Designing a nanobody against ribosomal protein eL13

The target is large ribosomal subunit protein eL13 from the TACK group, or possibly one domain of it: MSAPVVRSPGQRKFREGRGFSVGELRAAGLTLREAEELGIRVDPRRRTVHSWNVEKLERLKAELAKSRQA

The starting design is a nanobody (VHH) of 125 residues: QVQLQESGGGTVQPGGSLKLSCSAAPEDISNIHNMGWFRQAPGQEREFVAGINFLLDSPYYADSVKGRFTISRDNAMNAVYLQMNSVKAEDTAVYYCAASKAPYPFRRVEDVDYWGQGTQVTVSS

In silico complex, binder last:
């Protein structure tokens, strides 16, 4: 991961491309190690779990599974 | 087959700004999950600059351009843009639009499925 972890500067704007919380990863069934291997940006200071962020991670997992079956 | 068309390259003074554009055709790019930019300076390997992952709806950047370049997407178009601000001499390179079917953020040349033809950016005083 060449990009630094982006800290949460505020409430709403952070969730849209800064970094996912560990809770959001867990809710989507991803470990921190898997996120790092995939290059998914994680912000360890965020403690919120937003359903729309979990959905993004779930969509990524679904697409990853499809590409591995091909 | 995806065709990538870059535009916006040219000469810019140090500290200046330039905006690059890339559009993808044909219109159905539903299996493309990343688009972005790589660059290659003379005598150097092609290196990652910036990308946006469409599944995560998130941009990501090489450290060398962070804070100076911004990638964005036109949601209604199959297009991405690279706003280059505070350019430096070391930003001189051929900039390649790149697209990937990988569902995860791409950063390496081997992750790229489609390349544009490249557009020259020259930073000169």
């Amino acid at each position: 991961m060449s990009a630094p972890v982006v800290r949460s500067p505020g409430q709403r704007k952070f969730r849209e491309g800064r970094g996912f919380s560990v809770g959001e990863l867990r809710a989507a069934g991803l470990t921190l190690r898997e996120a790092e291997e995939l290059g998914i940006r994680v912000d360890p200071r965020r403690r919120t779990v937003h359903s729309w962020n979990v959905e993004k991670l779930e969509r990524l997992k679904a697409e990853l599974a499809k590409s591995r079956q091909a | 087959q995806v065709q990538l068309q870059e535009s916006g390259g040219g000469t810019v003074q140090p500290g200046g700004s330039l905006k690059l554009s890339c559009s993808a055709a044909p219109e159905d790019i539903s299996n493309i999950h990343n688009m972005g930019w790589f660059r290659q300076a003379p005598g150097q390997e092609r290196e990652f600059v910036a990308g946006i992952n469409f599944l995560l709806d998130s941009p990501y950047y090489a450290d060398s351009v962070k804070g100076r370049f911004t990638i964005s997407r036109d949601n209604a178009m199959n297009a991405v843009y690279l706003q280059m601000n505070s350019v430096k001499a070391e930003d001189t390179a051929v900039y390649y639009c790149a697209a990937s079917k990988a569902p995860y953020p791409f950063r390496r040349v081997e992750d790229v499925d489609y390349w544009g033809q490249g557009t020259q950016v020259t930073v000169s005083s």

The site combines helical residues of the target, including L38, K56, R59, L60, E63 and L64, with loop residues such as F20, G39 and I40. At the start, the binder's H33 in CDR1 hydrogen-bonds to target E63. In CDR2, binder L55 and L56 lie against target L60 and its surroundings. In CDR3, binder P103 meets target E63 and L64, while binder Y104 and P105 rest on target L38 and G39.

Residues are numbered sequentially along each chain, without an antibody numbering scheme, and every swap is in the binder. All structures and changes in binding come from a computer model's assessment of predicted interfaces, and none is measured.

What happens when L55I and D57E are made together in CDR2? Binder L55 lies against target L60 and E63 and has a backbone hydrogen bond with target R59, while binder D57 only grazes target K56. The pair is predicted to improve binding and becomes the running best. In a shifted pose, I55 packs against target R59, L60 and E63 without that hydrogen bond, and E57 reaches target F14 and forms a salt bridge with target K56. Binder L56 loses touch with target I40. Either isoleucine's shape or glutamate's longer reach could be responsible.

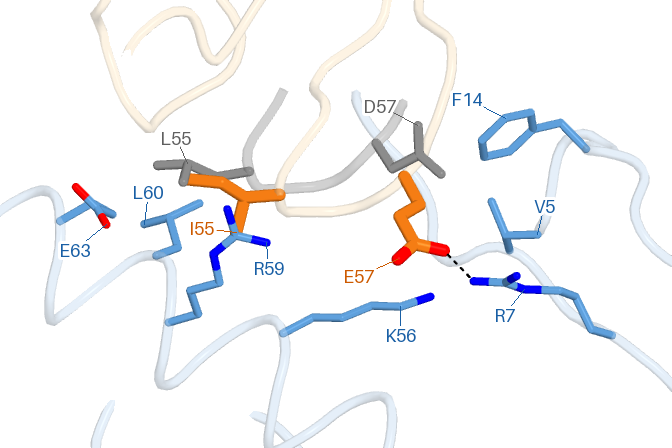
L55I and D57E near target F14, K56, R59, L60 and E63, with old side chains gray, new ones orange and target residues blue. Only one of the repeated predictions is pictured each time, with dashes for its possible hydrogen bonds; the discussion ignores those that don't recur across predictions.

How does E57D, which restores the aspartate, compare? Binder E57 touches target F14 and pairs with target K56. Predicted binding is about the same, so the running best keeps E57. The pose moves, D57 hardly reaches target K56, and binder L56 regains target I40. Since the salt bridge can go at no clear cost, the earlier gain probably owes more to I55.

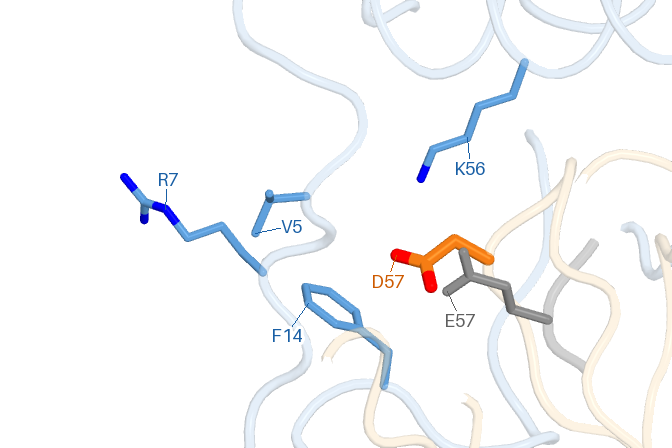
E57D beside target F14 and K56.

What does Y104G do in CDR3? In the running best, binder Y104 rests against target L38 and L64. The swap is a predicted loss and is dropped. Glycine only brushes target L60, and binder H33 no longer packs against target E63. The ring probably helps by covering two greasy leucines, and glycine may also loosen the loop.

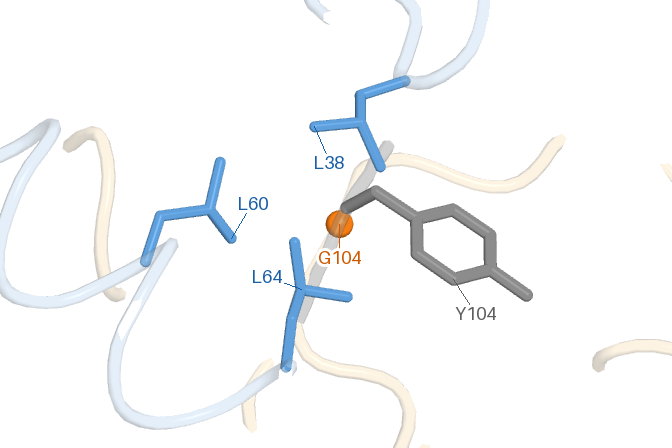
Y104G with target L38, L60 and L64.

How does the site respond to L56Q? Binder L56, in CDR2, sits against target F20 and L60. This variant is predicted to bind far worse, and the leucine stays. The model cannot place the binder with confidence, so there are no new contacts to interpret. A likely cause is that glutamine brings a polar amide onto a hydrophobic patch with little to hydrogen-bond to.

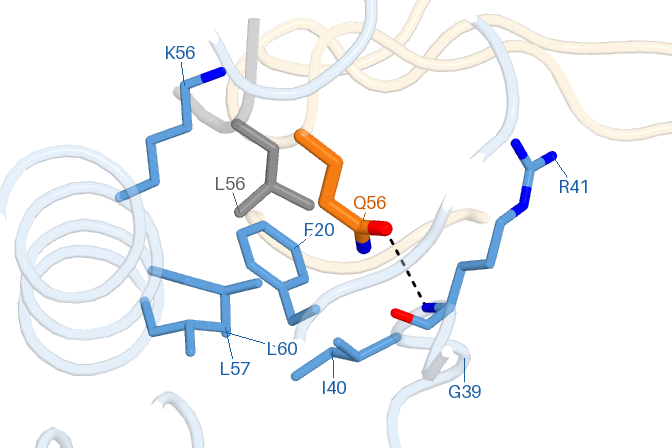
L56Q among target F20, I40, L57 and L60.

What comes of S58M, further along CDR2? Binder S58 makes only glancing contact with target F14. The swap is predicted to boost binding and joins the running best. Methionine lies against target I40 and R41, and the pose adjusts. Binder L56 adds contacts with target I40 and L57, the backbone of binder P59 hydrogen-bonds to target R41, and binder K66 is no longer close to that arginine's like charge. The long, flexible side chain seems to fill space that serine leaves empty and to seat the whole loop more closely.

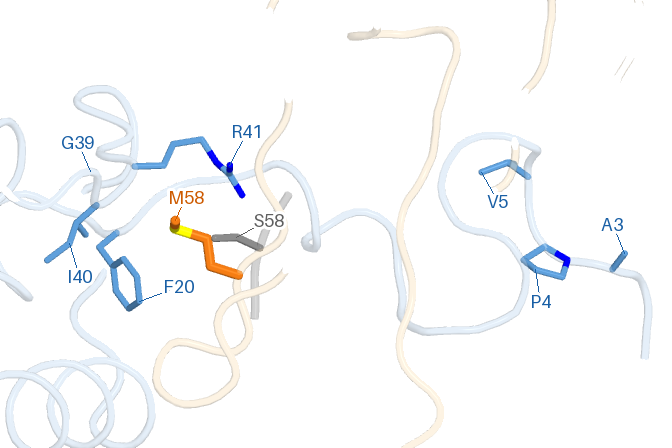
S58M near target F20, G39, I40 and R41.

What about H33R in CDR1 combined with P103W in CDR3? Both old residues touch target E63, and binder P103 also meets target L64. The variant is far inferior by the score and is set aside. No reliable pose emerges. Arginine could in principle pair with the target's glutamate, but both replacements are larger and may crowd the same stretch of helix. The loss cannot be assigned to either alone.

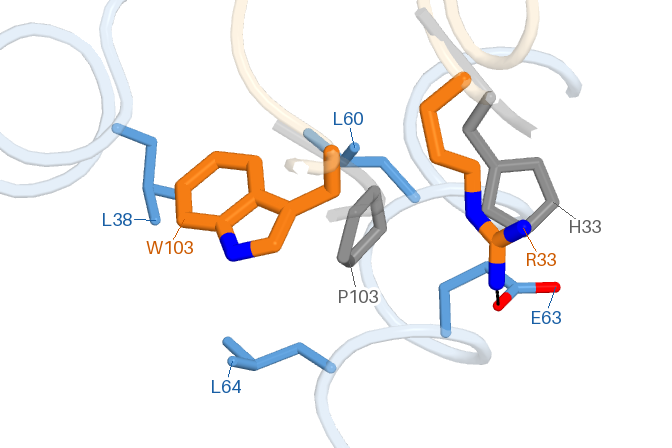
H33R and P103W facing target L60, E63 and L64.

Where do P105V and F106M take the design? In CDR3, binder P105 rests on target G39, and binder F106 has no lasting contact with the target. The result is a predicted gain, and both swaps are carried forward. V105 keeps the contact with target G39 and adds a backbone-to-backbone hydrogen bond with target L38, while M106 stays clear of the target. As the pose shifts, binder H33 recovers its hydrogen bond to target E63. Valine has the backbone NH that proline lacks, which could explain the gain, though an indirect effect of M106 is not excluded.

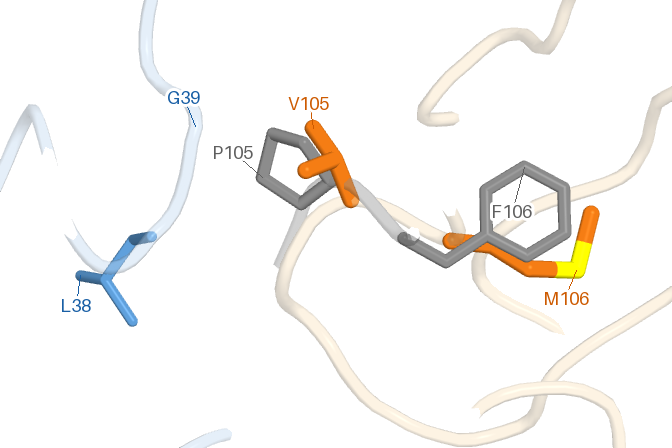
P105V and F106M with target L38 and G39.

How do L56R and P59I fare as a pair? Binder L56 now nestles among target F20, I40, K56 and L60, and binder P59 bonds through its backbone to target R41. The pair is predicted to impair binding severely, and neither swap is kept. The binding pose becomes uncertain. Arginine would put a positive charge into a hydrophobic patch beside a lysine, consistent with glutamine's poor showing there. Removing the proline may also change the loop's shape.

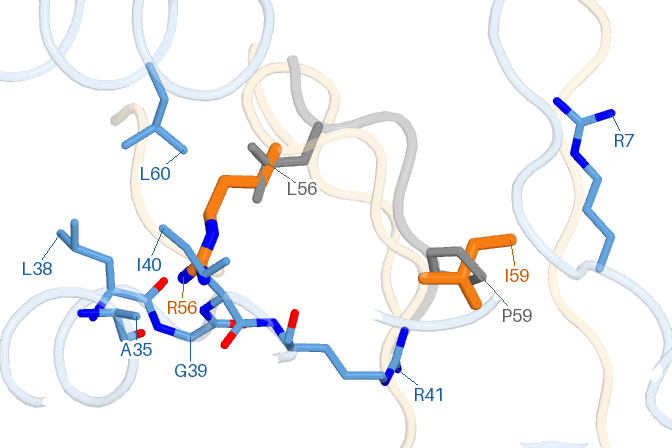
L56R and P59I, laid onto the earlier design's pose, near target I40, R41 and L60.

What follows from E57D together with M58Q? Binder E57 touches target S2 and forms its salt bridge with target K56, while binder M58 lies against target I40 and R41. The variant is predicted to bind worse, leaving the running best unchanged. In the altered pose D57 keeps the salt bridge, but Q58 moves to target F20 and gives up methionine's contacts. Because E57D made little difference earlier, the polar glutamine is the likelier cause.

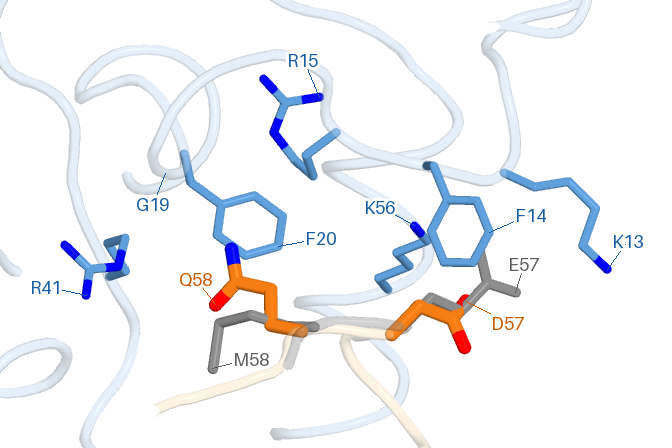
E57D and M58Q with target F20, R41 and K56.

How does the design take E57V? The glutamate being replaced contacts target S2 and pairs with target K56. This is a large predicted loss, so E57 remains. Valine still touches the lysine but cannot form a salt bridge, and the contact with target S2 disappears. Aspartate was tolerated even without a bridge, so a negative charge near the lysine may matter more than a particular pairing. Valine's branched shape might also suit the loop poorly.

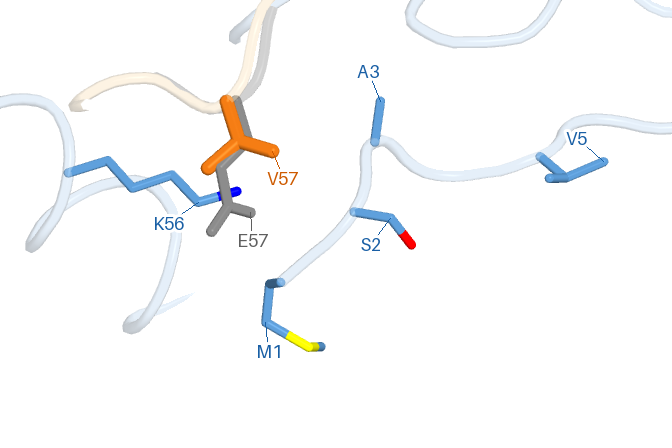
E57V near target S2 and K56.

What is the effect of I55L with E57S? Binder I55 lies along target R59, L60 and E63, and binder E57 meets target S2 and K56. Together the swaps are predicted to diminish binding, and both are discarded. Leucine touches the same three residues as isoleucine, while serine scarcely reaches target K56. Losing the negative charge is a plausible reason, although the earlier variants suggest that returning to leucine could also cost something.

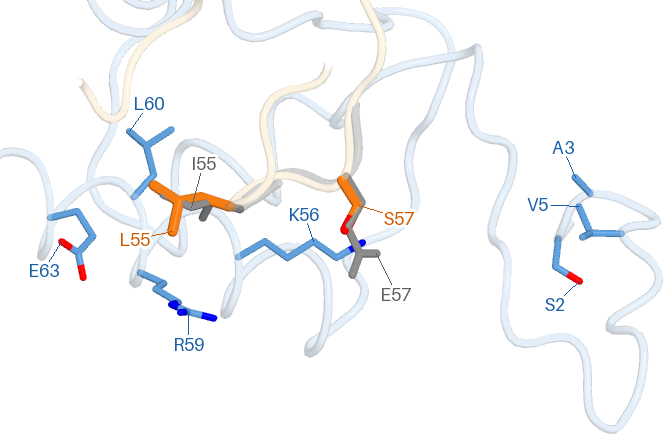
I55L and E57S beside target S2, K56, R59, L60 and E63.

What does P103H do by itself? Binder P103 sits against target E63 and L64. The variant is predicted to bind much worse, so the proline is retained. The model finds no dependable placement for it. Histidine, like the tryptophan tried before, is bulkier and lacks proline's backbone constraint, so this position may need a compact residue that holds CDR3 in shape.

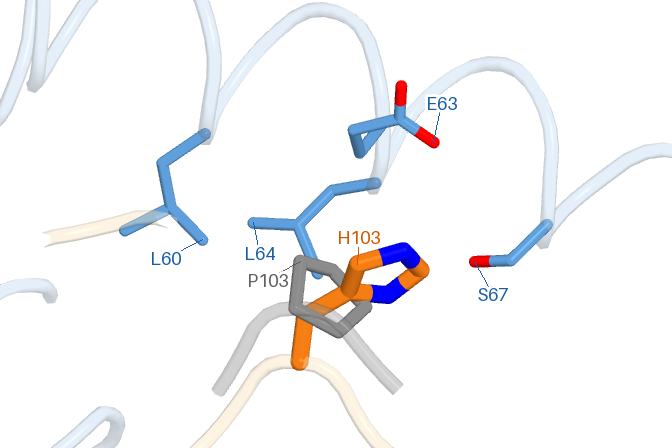
P103H against target L60, E63, L64 and S67.

How does M58I compare with the methionine? Binder M58 contacts target I40 and R41. The swap is predicted to impair binding sharply and is not adopted. Isoleucine loses both contacts and only skims target F20. The shifted pose gives target R59 a backbone hydrogen bond with binder I55 and a salt bridge with binder E57, but these evidently do not compensate. Together with the serine and glutamine results, this suggests that the position needs both reach and nonpolar character.

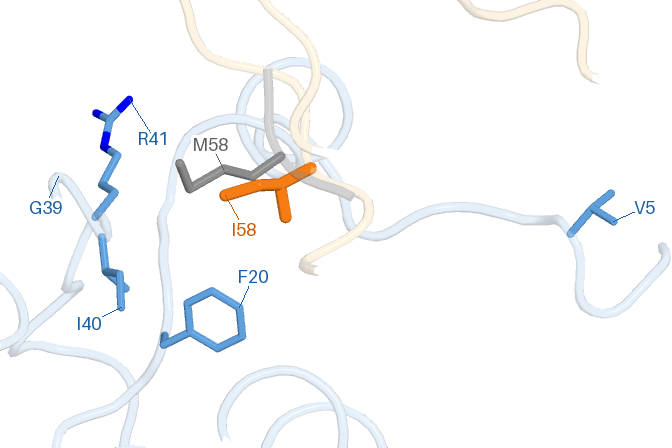
M58I near target F20, I40 and R41.

What happens with I55Q and M58F? Binder I55 covers target R59, L60 and E63, and binder M58 covers target I40 and R41. By the score the variant is greatly inferior, and the running best stands. Its pose is too uncertain to read. Glutamine may be too polar beside target L60, or a rigid ring may not fit where methionine bends, and the pair cannot separate these possibilities.

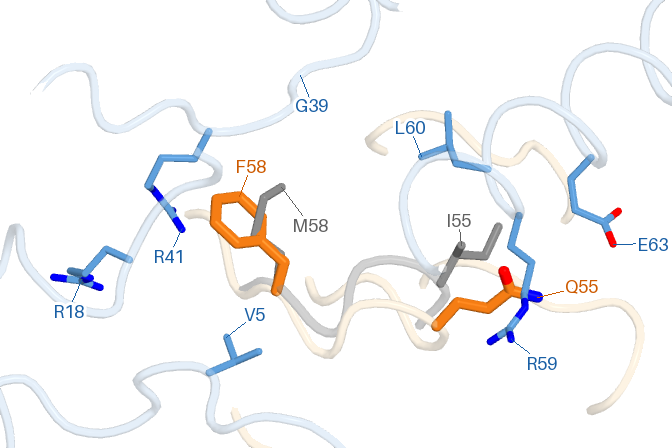
I55Q and M58F, laid onto the earlier design's pose, with target R41, R59, L60 and E63.

What does E57D do alone, now that M58, V105 and M106 are present? Binder E57 starts with its target S2 contact and its salt bridge to target K56. There is essentially no predicted change, and E57 stays. Aspartate makes only faint contact with the lysine, again suggesting that the charge counts for more than the bridge. This also points to M58Q as the source of the loss when those two swaps were combined.

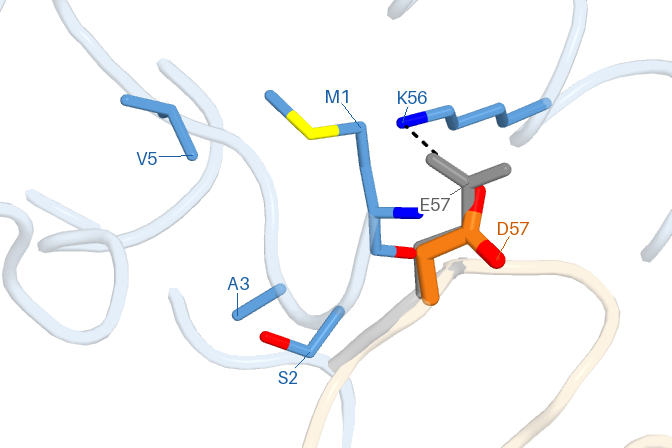
E57D near target S2, V5 and K56.

How do I55E and P59V play out? Binder I55 rests on target R59, L60 and E63, and the backbone of binder P59 bonds to target R41. The outcome is a steep predicted loss, and both swaps are left behind. No trustworthy pose is found. Glutamate would sit by a leucine and near the like charge of target E63, while valine removes proline's hold on the loop. Either could be responsible.

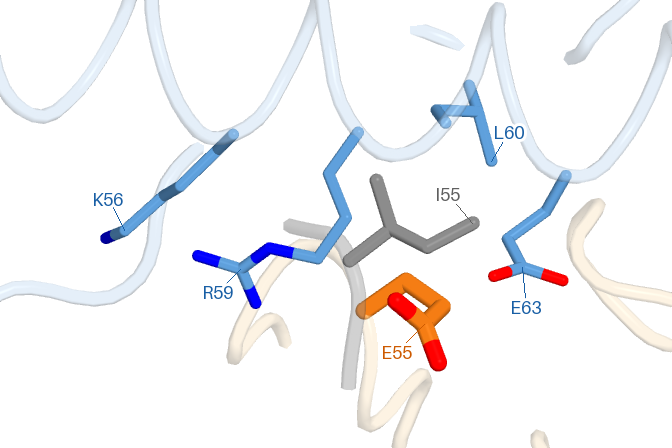
I55E among target K56, R59, L60 and E63.

What does L56F bring? Binder L56 is surrounded by target F20, I40, K56 and L60. The swap is predicted to diminish binding greatly, and leucine is kept. Again the model cannot settle on a pose. Phenylalanine is hydrophobic too, so the patch appears to select for size and shape as well, and a broad, flat ring may not fit.

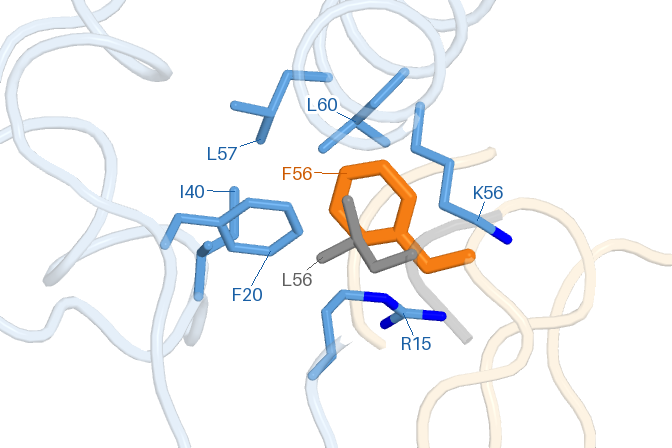
L56F with target F20, I40, K56 and L60.

The best design overall carries L55I, D57E, S58M, P105V and F106M. It is predicted to bind far better than the start, with a confidently modelled interface.

Its sequence is: QVQLQESGGGTVQPGGSLKLSCSAAPEDISNIHNMGWFRQAPGQEREFVAGINFILEMPYYADSVKGRFTISRDNAMNAVYLQMNSVKAEDTAVYYCAASKAPYVMRRVEDVDYWGQGTQVTVSS

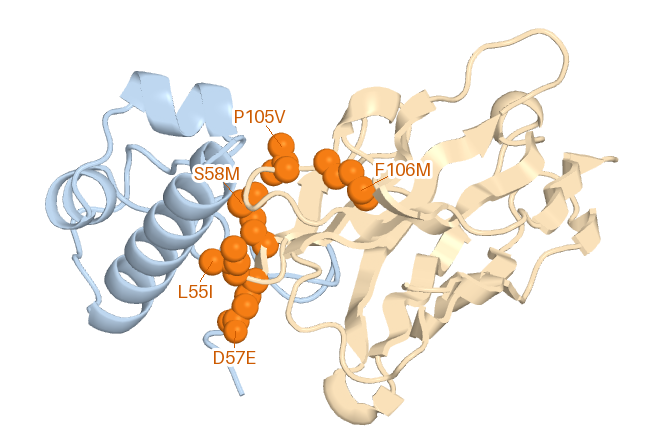
The whole final complex, with the target pale blue, the binder pale orange and the side chains that differ from the start as orange spheres.

What does this target want from a binder? The predictions favor a closely fitted, mostly aliphatic CDR2: isoleucine at binder position 55 along target R59, L60 and E63, leucine at 56 among target F20, I40 and L60, and flexible methionine at 58 reaching target I40 and R41. Binder position 57 does best with either acidic residue near target K56. In CDR3, they favor compact P103 against target E63 and L64, the ring of Y104 over target L38 and L64, and V105 with its backbone bonded to target L38, though V105 was only tried alongside M106. Binder H33 and P59 add hydrogen bonds to target E63 and R41, respectively, but neither was changed alone.

The predictions argue against polar or aromatic replacements at binder position 56, short or branched side chains at 58, losing the negative charge at 57, adding bulk at 103 and stripping away the ring at 104. Polar residues at 55 and glutamine at 58 also look unfavorable, though they appeared only in pairs.